An aspartate stands on a helix at the edge of an otherwise mostly greasy patch, and any binder that settles on this patch has to deal with its negative charge. The patch belongs to the target, a YCII-related domain-containing protein from Sphingomonadales, and the binder was a small helical protein of 83 residues. Structures and outcomes alike were computed: every verdict below comes from a predicted interface, not from a measurement.

Target sequence: MTATGWKLDPACRELLLDLFPPHWHDMIADHITLAGHAAKDAPLPTETTATVIGHADDGEGLEALVVAIAGSAKRPDGSIFHITWSLDRALGRKAVESNELLTRDGWRPLAVPIEITIIPARF
Starting binder: MLSRAFIRKLRRLMRLLRRFVRRRGVDEEYGIDAQDVFNRVMNNPDAEIPGIDPNDPEFQRLKREIQRLKREYEREMRRARRQ

The two are predicted to dock like this:
């Protein structure tokens, strides 16, 4: 199985890390998933910009940034586009838990949304 | 996209806010980090923030910097809409 989505432009990743220093020990800050179980030949997405619009941290070892792509934070399946930002593996946290965090607990809007460059990719 | 000049000012302001919050122990005691302070003041300059004295001279200076950046942000957004 192959995931499709976007990697962060390296300069934009460094900007975001400066604005949002990882709260938890294990920095991820790697990608935005579009589809987690895509065919190997599924087409890549075409968008190359995203806007970081929100932040979530459950206080229990999981932190994520919420993004909008093409004007929406909703993936086609109704879940929320995000970047898993940091987590605490010693507390048993996993990146996939970001989906539940955002769906169940929501997120806080940023006063200054940050536009970034993103790079279509398979992972 | 926000200008490079604006981004530099935002990055500097966030560093100053992090130092302020850390020196007062607000982040450890109340779980409020620099982004929380920034967002609260951007949304309401009169917001009360747990652990921060509203009459603190350094905080008052930081609030003025946030308000100045807010006006710059609004100008940048108006220009972007015309393009």
């Amino acid at each position: 199985m192959t995931a499709t989505g976007w990697k962060l432009d390296p300069a934009c990743r460094e900007l975001l890390l400066d604005l949002f220093p990882p709260h938890w020990h294990d920095m991820i800050a790697d990608h935005i998933t579009l589809a987690g179980h895509a065919a190997k030949d599924a087409p890549l997405p075409t968008e190359t910009t995203a806007t970081v619009i929100g932040h979530a941290d459950d206080g229990e070892g999981l932190e994520a940034l919420v993004v909008a792509i093409a004007g929406s934070a909703k993936r086609p399946d109704g879940s929320i586009f995000h970047i898993t930002w940091s987590l605490d593996r010693a507390l048993g946290r996993k990146a996939v838990e970001s989906n539940e965090l955002l769906t169940r607990d929501g997120w806080r809007p940023l006063a200054v949304p940050i536009e970034i460059t993103i790079i279509p990719a398979r992972f | 996209m926000l200008s490079r000049a604006f981004i530099r000012k935002l990055r500097r302001l966030m560093r100053l806010l992090r130092r302020f919050v850390r020196r007062r122990g607000v982040d450890e005691e109340y779980g409020i980090d620099a982004q929380d302070v920034f967002n609260r003041v951007m949304n309401n300059p009169d917001a009360e923030i747990p652990g921060i004295d509203p009459n603190d001279p350094e905080f008052q200076r930081l609030k003025r910097e946030i308000q100045r950046l807010k006006r710059e942000y609004e100008r940048e957004m108006r220009r972007a809409r015309r393009q």

The aspartate is the target's D18. Near it on the target lay L15 and L19, then a loop with F20 and P21, and across the patch a stretch from R108 to E115, largely hydrophobic but with a positive charge at R108. In the starting model, the binder's helix 1 set I7 against L15 and L10 against L19, while R11, R15 and R18 all formed salt bridges with D18. Its helix 3 placed Q35 by F20, D36 by R108, F38 by V112, and N39 and M42 by A111. Y73, on helix 4, also touched V112, and M1 lay against E115. This design was the first parent.

The first round made two mutations, I7->M and M42->L. Swap in the pair, and the binder was predicted to end up much weaker. M7 still touched the target's L15 and added I114, but L42 on helix 3 made only slight contact with A111 and V112, where M42 had packed firmly on A111. The binder's N39 also lost its contacts with A111. Leucine's shorter reach may have mattered, but the pair was tested together, so neither mutation can be blamed alone. The parent stayed.

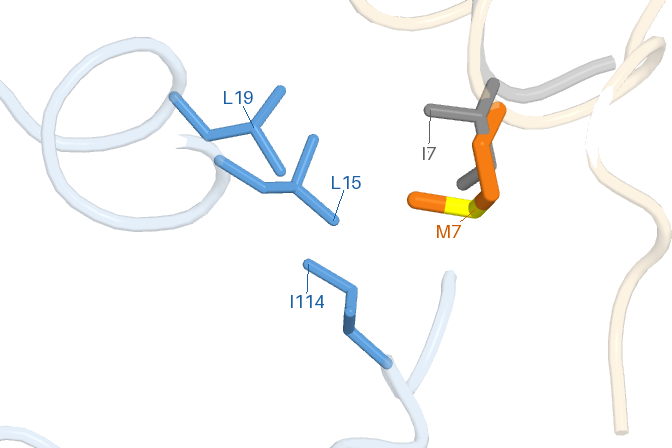
Close-up of I7->M on the binder, old side chain gray and new one orange, with the target's L15, L19 and I114 in blue. Each close-up shows one of several predicted models, with close polar atoms joined by dashes; the text follows the consensus of the predictions, so the two can differ.

The next round tested R11->E on helix 1. With it adopted, the target was predicted to be held more weakly. R11 had packed on the target's L15 and D18 and formed a salt bridge with D18; E11 lay against D18 and L19 with no such bridge. The likely reason is charge: an acid facing an acid repels. The parent was kept.

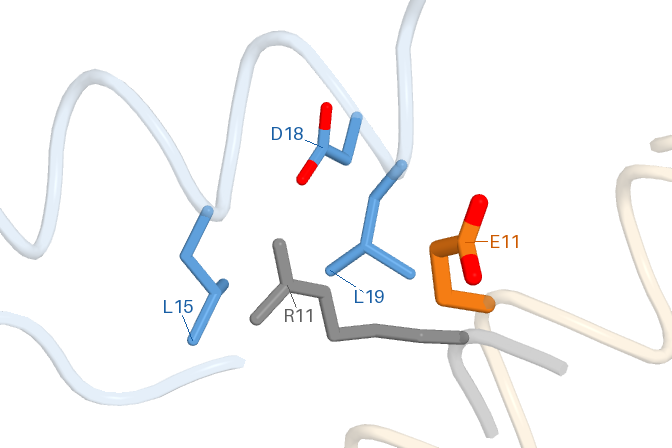
R11->E on the binder, beside the target's L15, D18 and L19.

Then came R18->L together with F38->I. The double variant was expected to bind the target far less tightly than the parent. R18 had bonded to D18 through both its charge and a hydrogen bond to the backbone, and had covered P21; L18 held no steady contact. I38 likewise lost F38's packing on the target's V112. Losing polar bonds and an aromatic surface together plausibly hurt, though the round could not divide the blame. Neither mutation was carried forward.

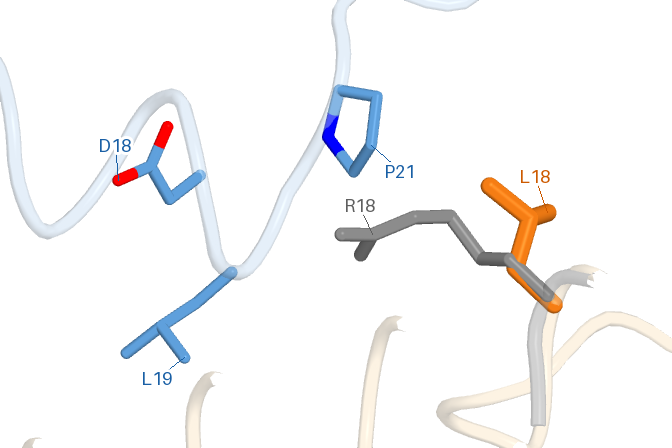
R18->L on the binder, with the target's D18, L19 and P21.

L10->V followed, in the middle of helix 1. In terms of predicted binding, it was a large step backward from the parent. L10 had packed on the target's L19, whereas V10 could not be placed with any confidence. Valine is smaller, which may have left the contact underfilled. The parent kept its leucine.

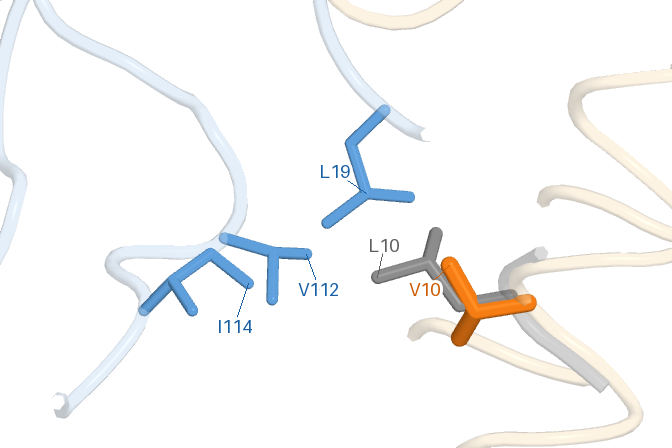
L10->V on the binder, the variant laid onto the earlier design's pose, with the target's L19, V112 and I114.

Q35->W was tried at helix 3. Per the model, it probably boosted affinity for the target. Q35 had made a side-chain hydrogen bond to the backbone of L19 and packed on F20. W35 kept both and also lay against L19 and L110. A large aromatic side chain that can still hydrogen-bond seems to suit this greasy spot with an exposed backbone. The variant became the new parent.

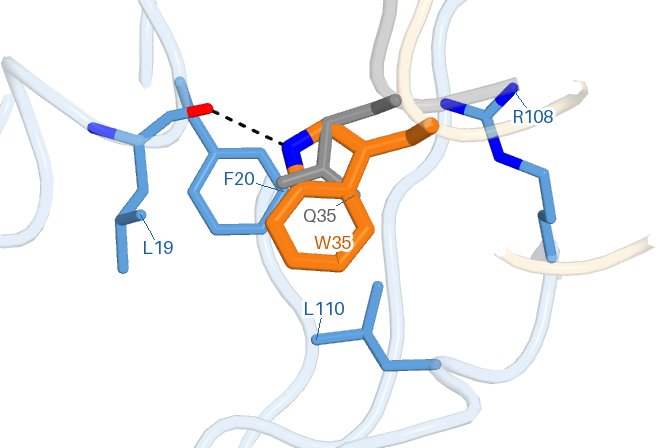
Q35->W on the binder, with the target's L19, F20, R108 and L110.

With W35 in place, L10->V was tested again. The resulting complex was predicted to be much looser than the parent's. V10 only grazed the target's L19, where L10 had packed on it. The same loss of size is again the likeliest reason, and the new tryptophan did not compensate. L10 stayed.

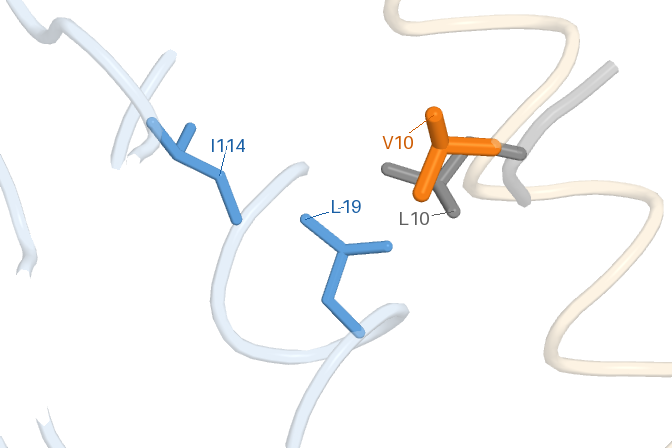
L10->V on the binder in the W35 parent, with the target's L19 and I114.

The same position was then enlarged, L10->F, alongside M77->L on helix 4. Swap in both, and the modelled binder came out about level with the parent. F10 kept L19 and reached V112 and I114 as well, but W35 lost its packing on L19, which may have offset the gain. Residue 77 had no steady target contact before or after. The parent was unchanged.

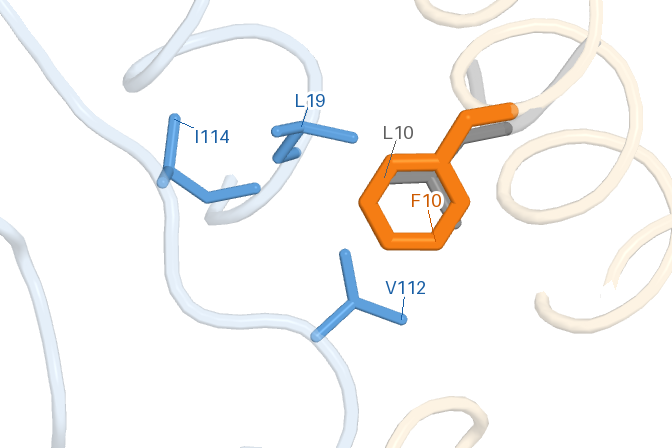
L10->F on the binder, with the target's L19, V112 and I114.

R11->K and N39->D were made together. With both adopted, the target was predicted to be held about equally tightly. K11 kept R11's packing on L15, D18 and L19 and its salt bridge with D18, as expected when one positive charge replaces another. D39 kept a hydrogen bond to the backbone of the target's A111, though it lost the one to P109. Neither was carried forward.

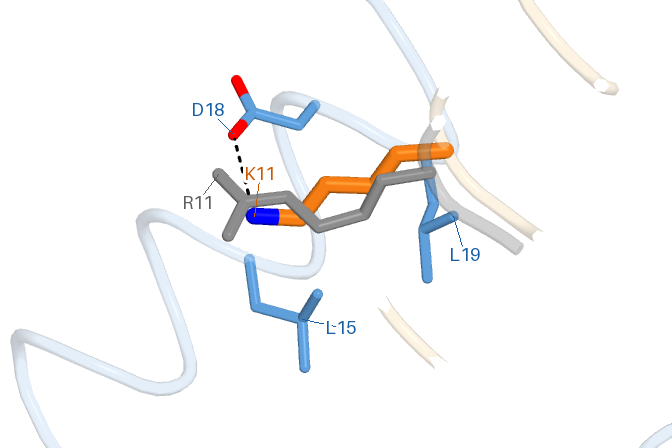
R11->K on the binder, with the target's L15, D18 and L19.

R18->V was tested alone. The variant was expected to bind the target less tightly than the parent. V18 still packed on the target's P21, but the hydrogen bond from R18 to the backbone of D18 was gone. A purely hydrophobic side chain cannot replace that bond, nor can it offer a positive charge to the aspartate. The arginine was retained.

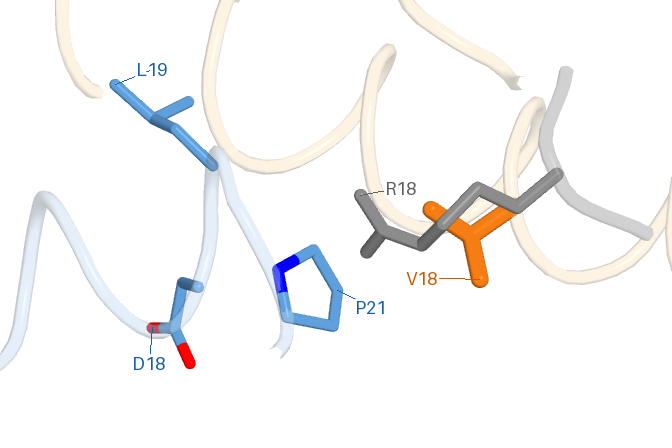
R18->V on the binder, with the target's D18, L19 and P21.

R18->F asked whether a bigger hydrophobic side chain would do better there. In terms of predicted binding, it too was a step backward from the parent. F18 packed on P21, as R18 had, and again the hydrogen bond to D18 was missing. Added bulk did not appear to make up for lost polarity, and the parent stood.

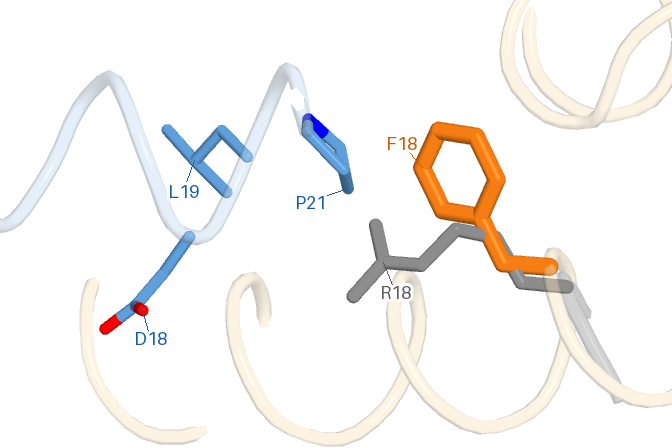
R18->F on the binder, with the target's D18, L19 and P21.

L2->Y changed the loop before helix 1. Per the model, it probably did not alter affinity for the target. L2 had only brushed V112 and P113; Y2 packed on V112 and hydrogen-bonded to the backbone of P113. These extra contacts brought no predicted gain, and the contacts do not explain why. L2 remained.

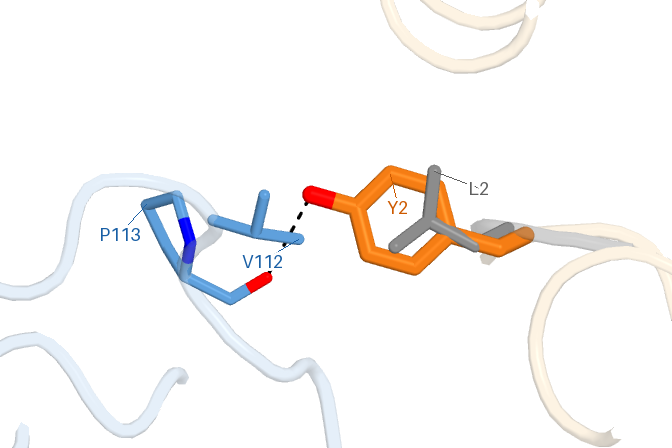
L2->Y on the binder, with the target's V112 and P113.

M1->S and M42->R came as a pair. The complex carrying both was predicted to be much looser than the parent's. M1 had packed on the target's E115 and M42 on A111; neither replacement settled into a reliable position. A charged side chain is a poor match for the hydrophobic surface around A111, but M1->S may have contributed. Both were dropped.

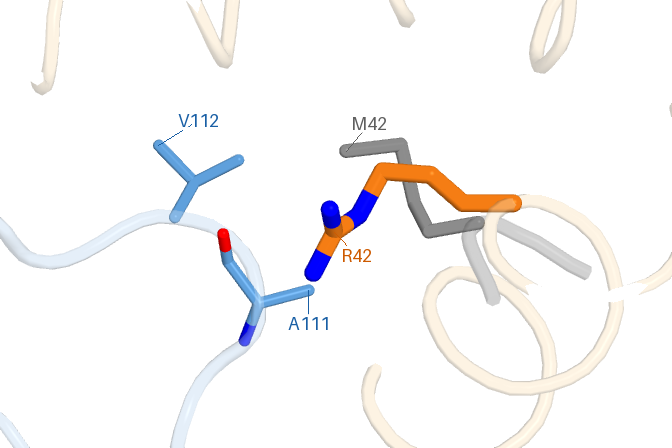
M42->R on the binder, the variant laid onto the earlier design's pose, with the target's A111 and V112.

M42->F was combined with A80->I on helix 4. Swap in the two, and the binder was predicted to end up stronger. F42 packed on both A111 and V112, where M42 had reached only A111. Residue 80 had no steady target contact in either form, so the wider hydrophobic contact at 42 is the more visible explanation, though the mutations were never separated. Both entered the new parent.

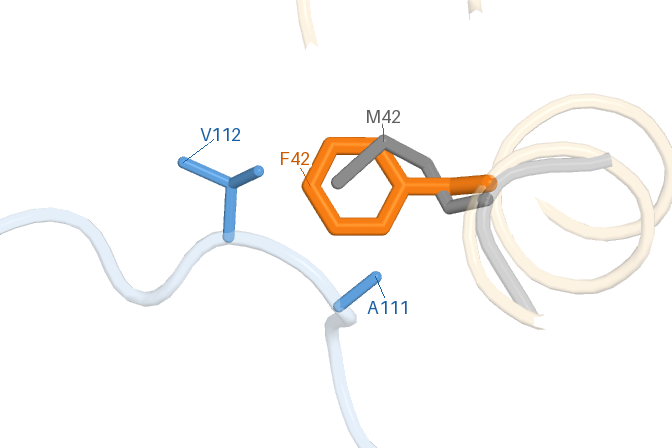
M42->F on the binder, with the target's A111 and V112.

L2->Y returned, now with V26->L on helix 2. With the pair adopted, the target was predicted to be held about equally tightly. Y2 again packed on V112 and bonded to the backbone of P113, while residue 26 touched nothing on the target before or after. As before, the added contacts did not translate into a predicted gain, and the parent stayed.

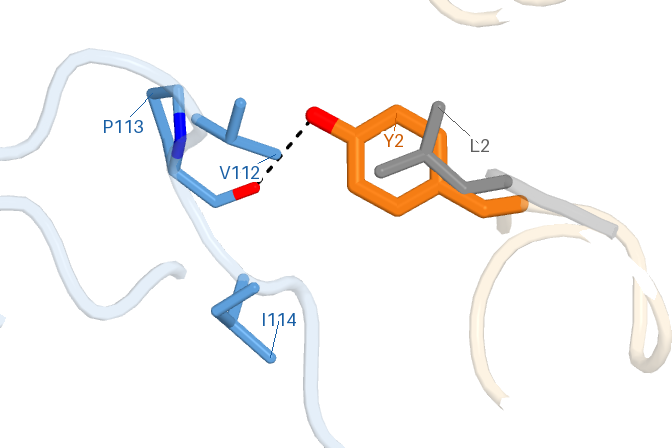
L2->Y on the binder in the F42 parent, with the target's V112, P113 and I114.

I7->M was then tried alone. The variant was expected to bind the target about as well as the parent. M7 kept I7's contact with L15 and added I114. Both side chains are hydrophobic and of similar size, which probably explains the tie. The isoleucine was kept.

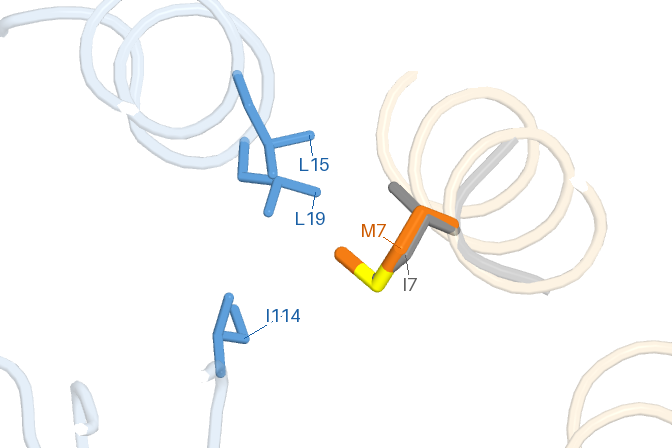
I7->M on the binder in the F42 parent, with the target's L15, L19 and I114.

Y30->H fell on helix 2. In terms of predicted binding, it was neither a gain nor a loss relative to the parent. Neither side chain had a steady contact with the target, so little change is unsurprising. The parent was left alone.

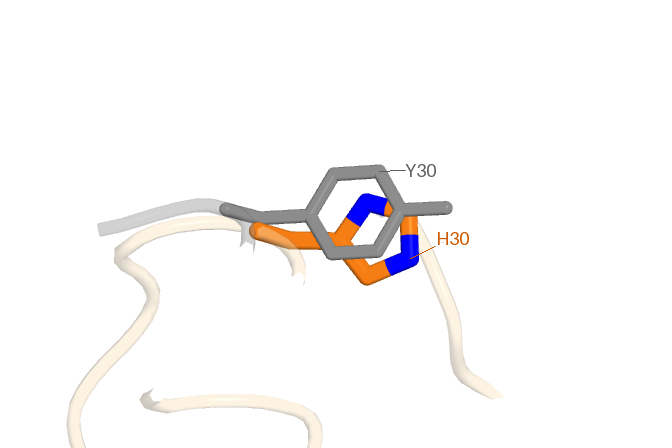
Y30->H on the binder, where no target residue is close enough to be drawn.

D27->M was another helix 2 mutation. Per the model, it probably did not alter affinity for the target. D27 had made no steady contact, and M27 did no more than skim the target's H23, perhaps too little to count. D27 remained.

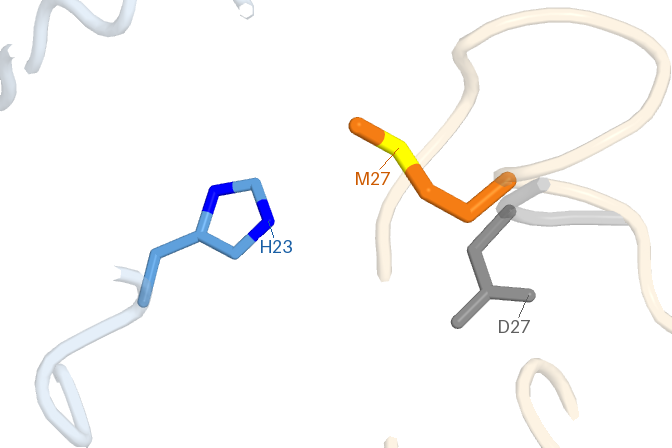
D27->M on the binder, with the target's H23.

W35->F revisited the tryptophan on helix 3. The complex was predicted to be looser than the parent's. F35 touched F20, H55, R108 and L110, but lost the packing on L19 and the hydrogen bond to its backbone. Phenylalanine is aromatic but has no polar group in its side chain, so the missing bond is a likely reason. W35 was retained.

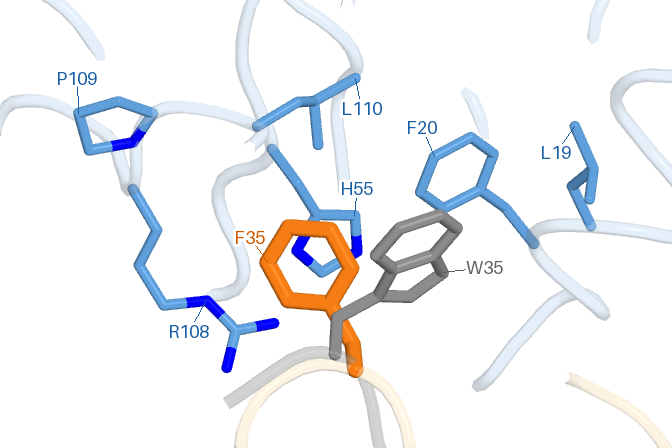
W35->F on the binder, with the target's L19, F20, H55, R108, P109 and L110.

R40->E reversed a charge on helix 3. Swap it in, and the modelled binder performed about like the parent. Neither R40 nor E40 had a steady contact with the target, which fits the lack of a clear effect. R40 stayed.

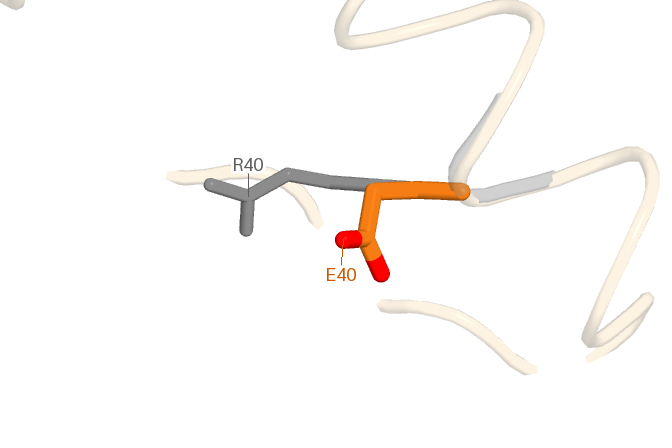
R40->E on the binder, where no target residue is close enough to be drawn.

The best design overall was therefore the start plus Q35->W, M42->F and A80->I, with a predicted interface better than the starting one.

Final binder: MLSRAFIRKLRRLMRLLRRFVRRRGVDEEYGIDAWDVFNRVFNNPDAEIPGIDPNDPEFQRLKREIQRLKREYEREMRRIRRQ

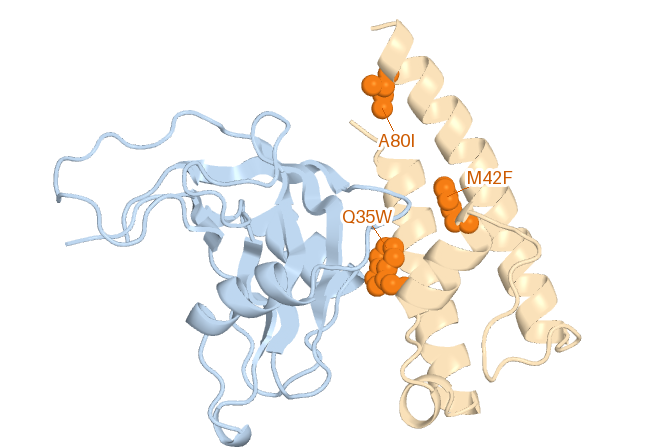
The whole final complex, target pale blue and binder pale orange, with the side chains that differ from the start as orange spheres.

For this target, the predictions favor a binder that answers D18 with positive charge and covers the neighboring hydrophobic surface. Position 11 wants a basic side chain: lysine held level, in a pair, while glutamate lost. Position 18 wants arginine, since valine and phenylalanine each fell short alone. Position 10 needs a hydrophobic side chain with enough bulk: valine failed twice, while phenylalanine, tested with a second mutation, matched leucine. Position 7 tolerates isoleucine or methionine against L15.

On helix 3, position 35 favors tryptophan, which combines aromatic surface with a hydrogen bond to the backbone of L19; glutamine and phenylalanine each offer only part of that. Position 42 seems to favor a broad hydrophobic side chain over A111 and V112, and to disfavor leucine or arginine, though every test there included a partner mutation. F38 on V112 and D36 facing R108 are sensible contacts to keep, but neither was tested alone. What to avoid is an acid facing D18, a purely greasy side chain in place of R18, and a shortened one at position 10. Contact count alone is a poor guide, too: tyrosine at position 2 gained contacts twice without a predicted benefit.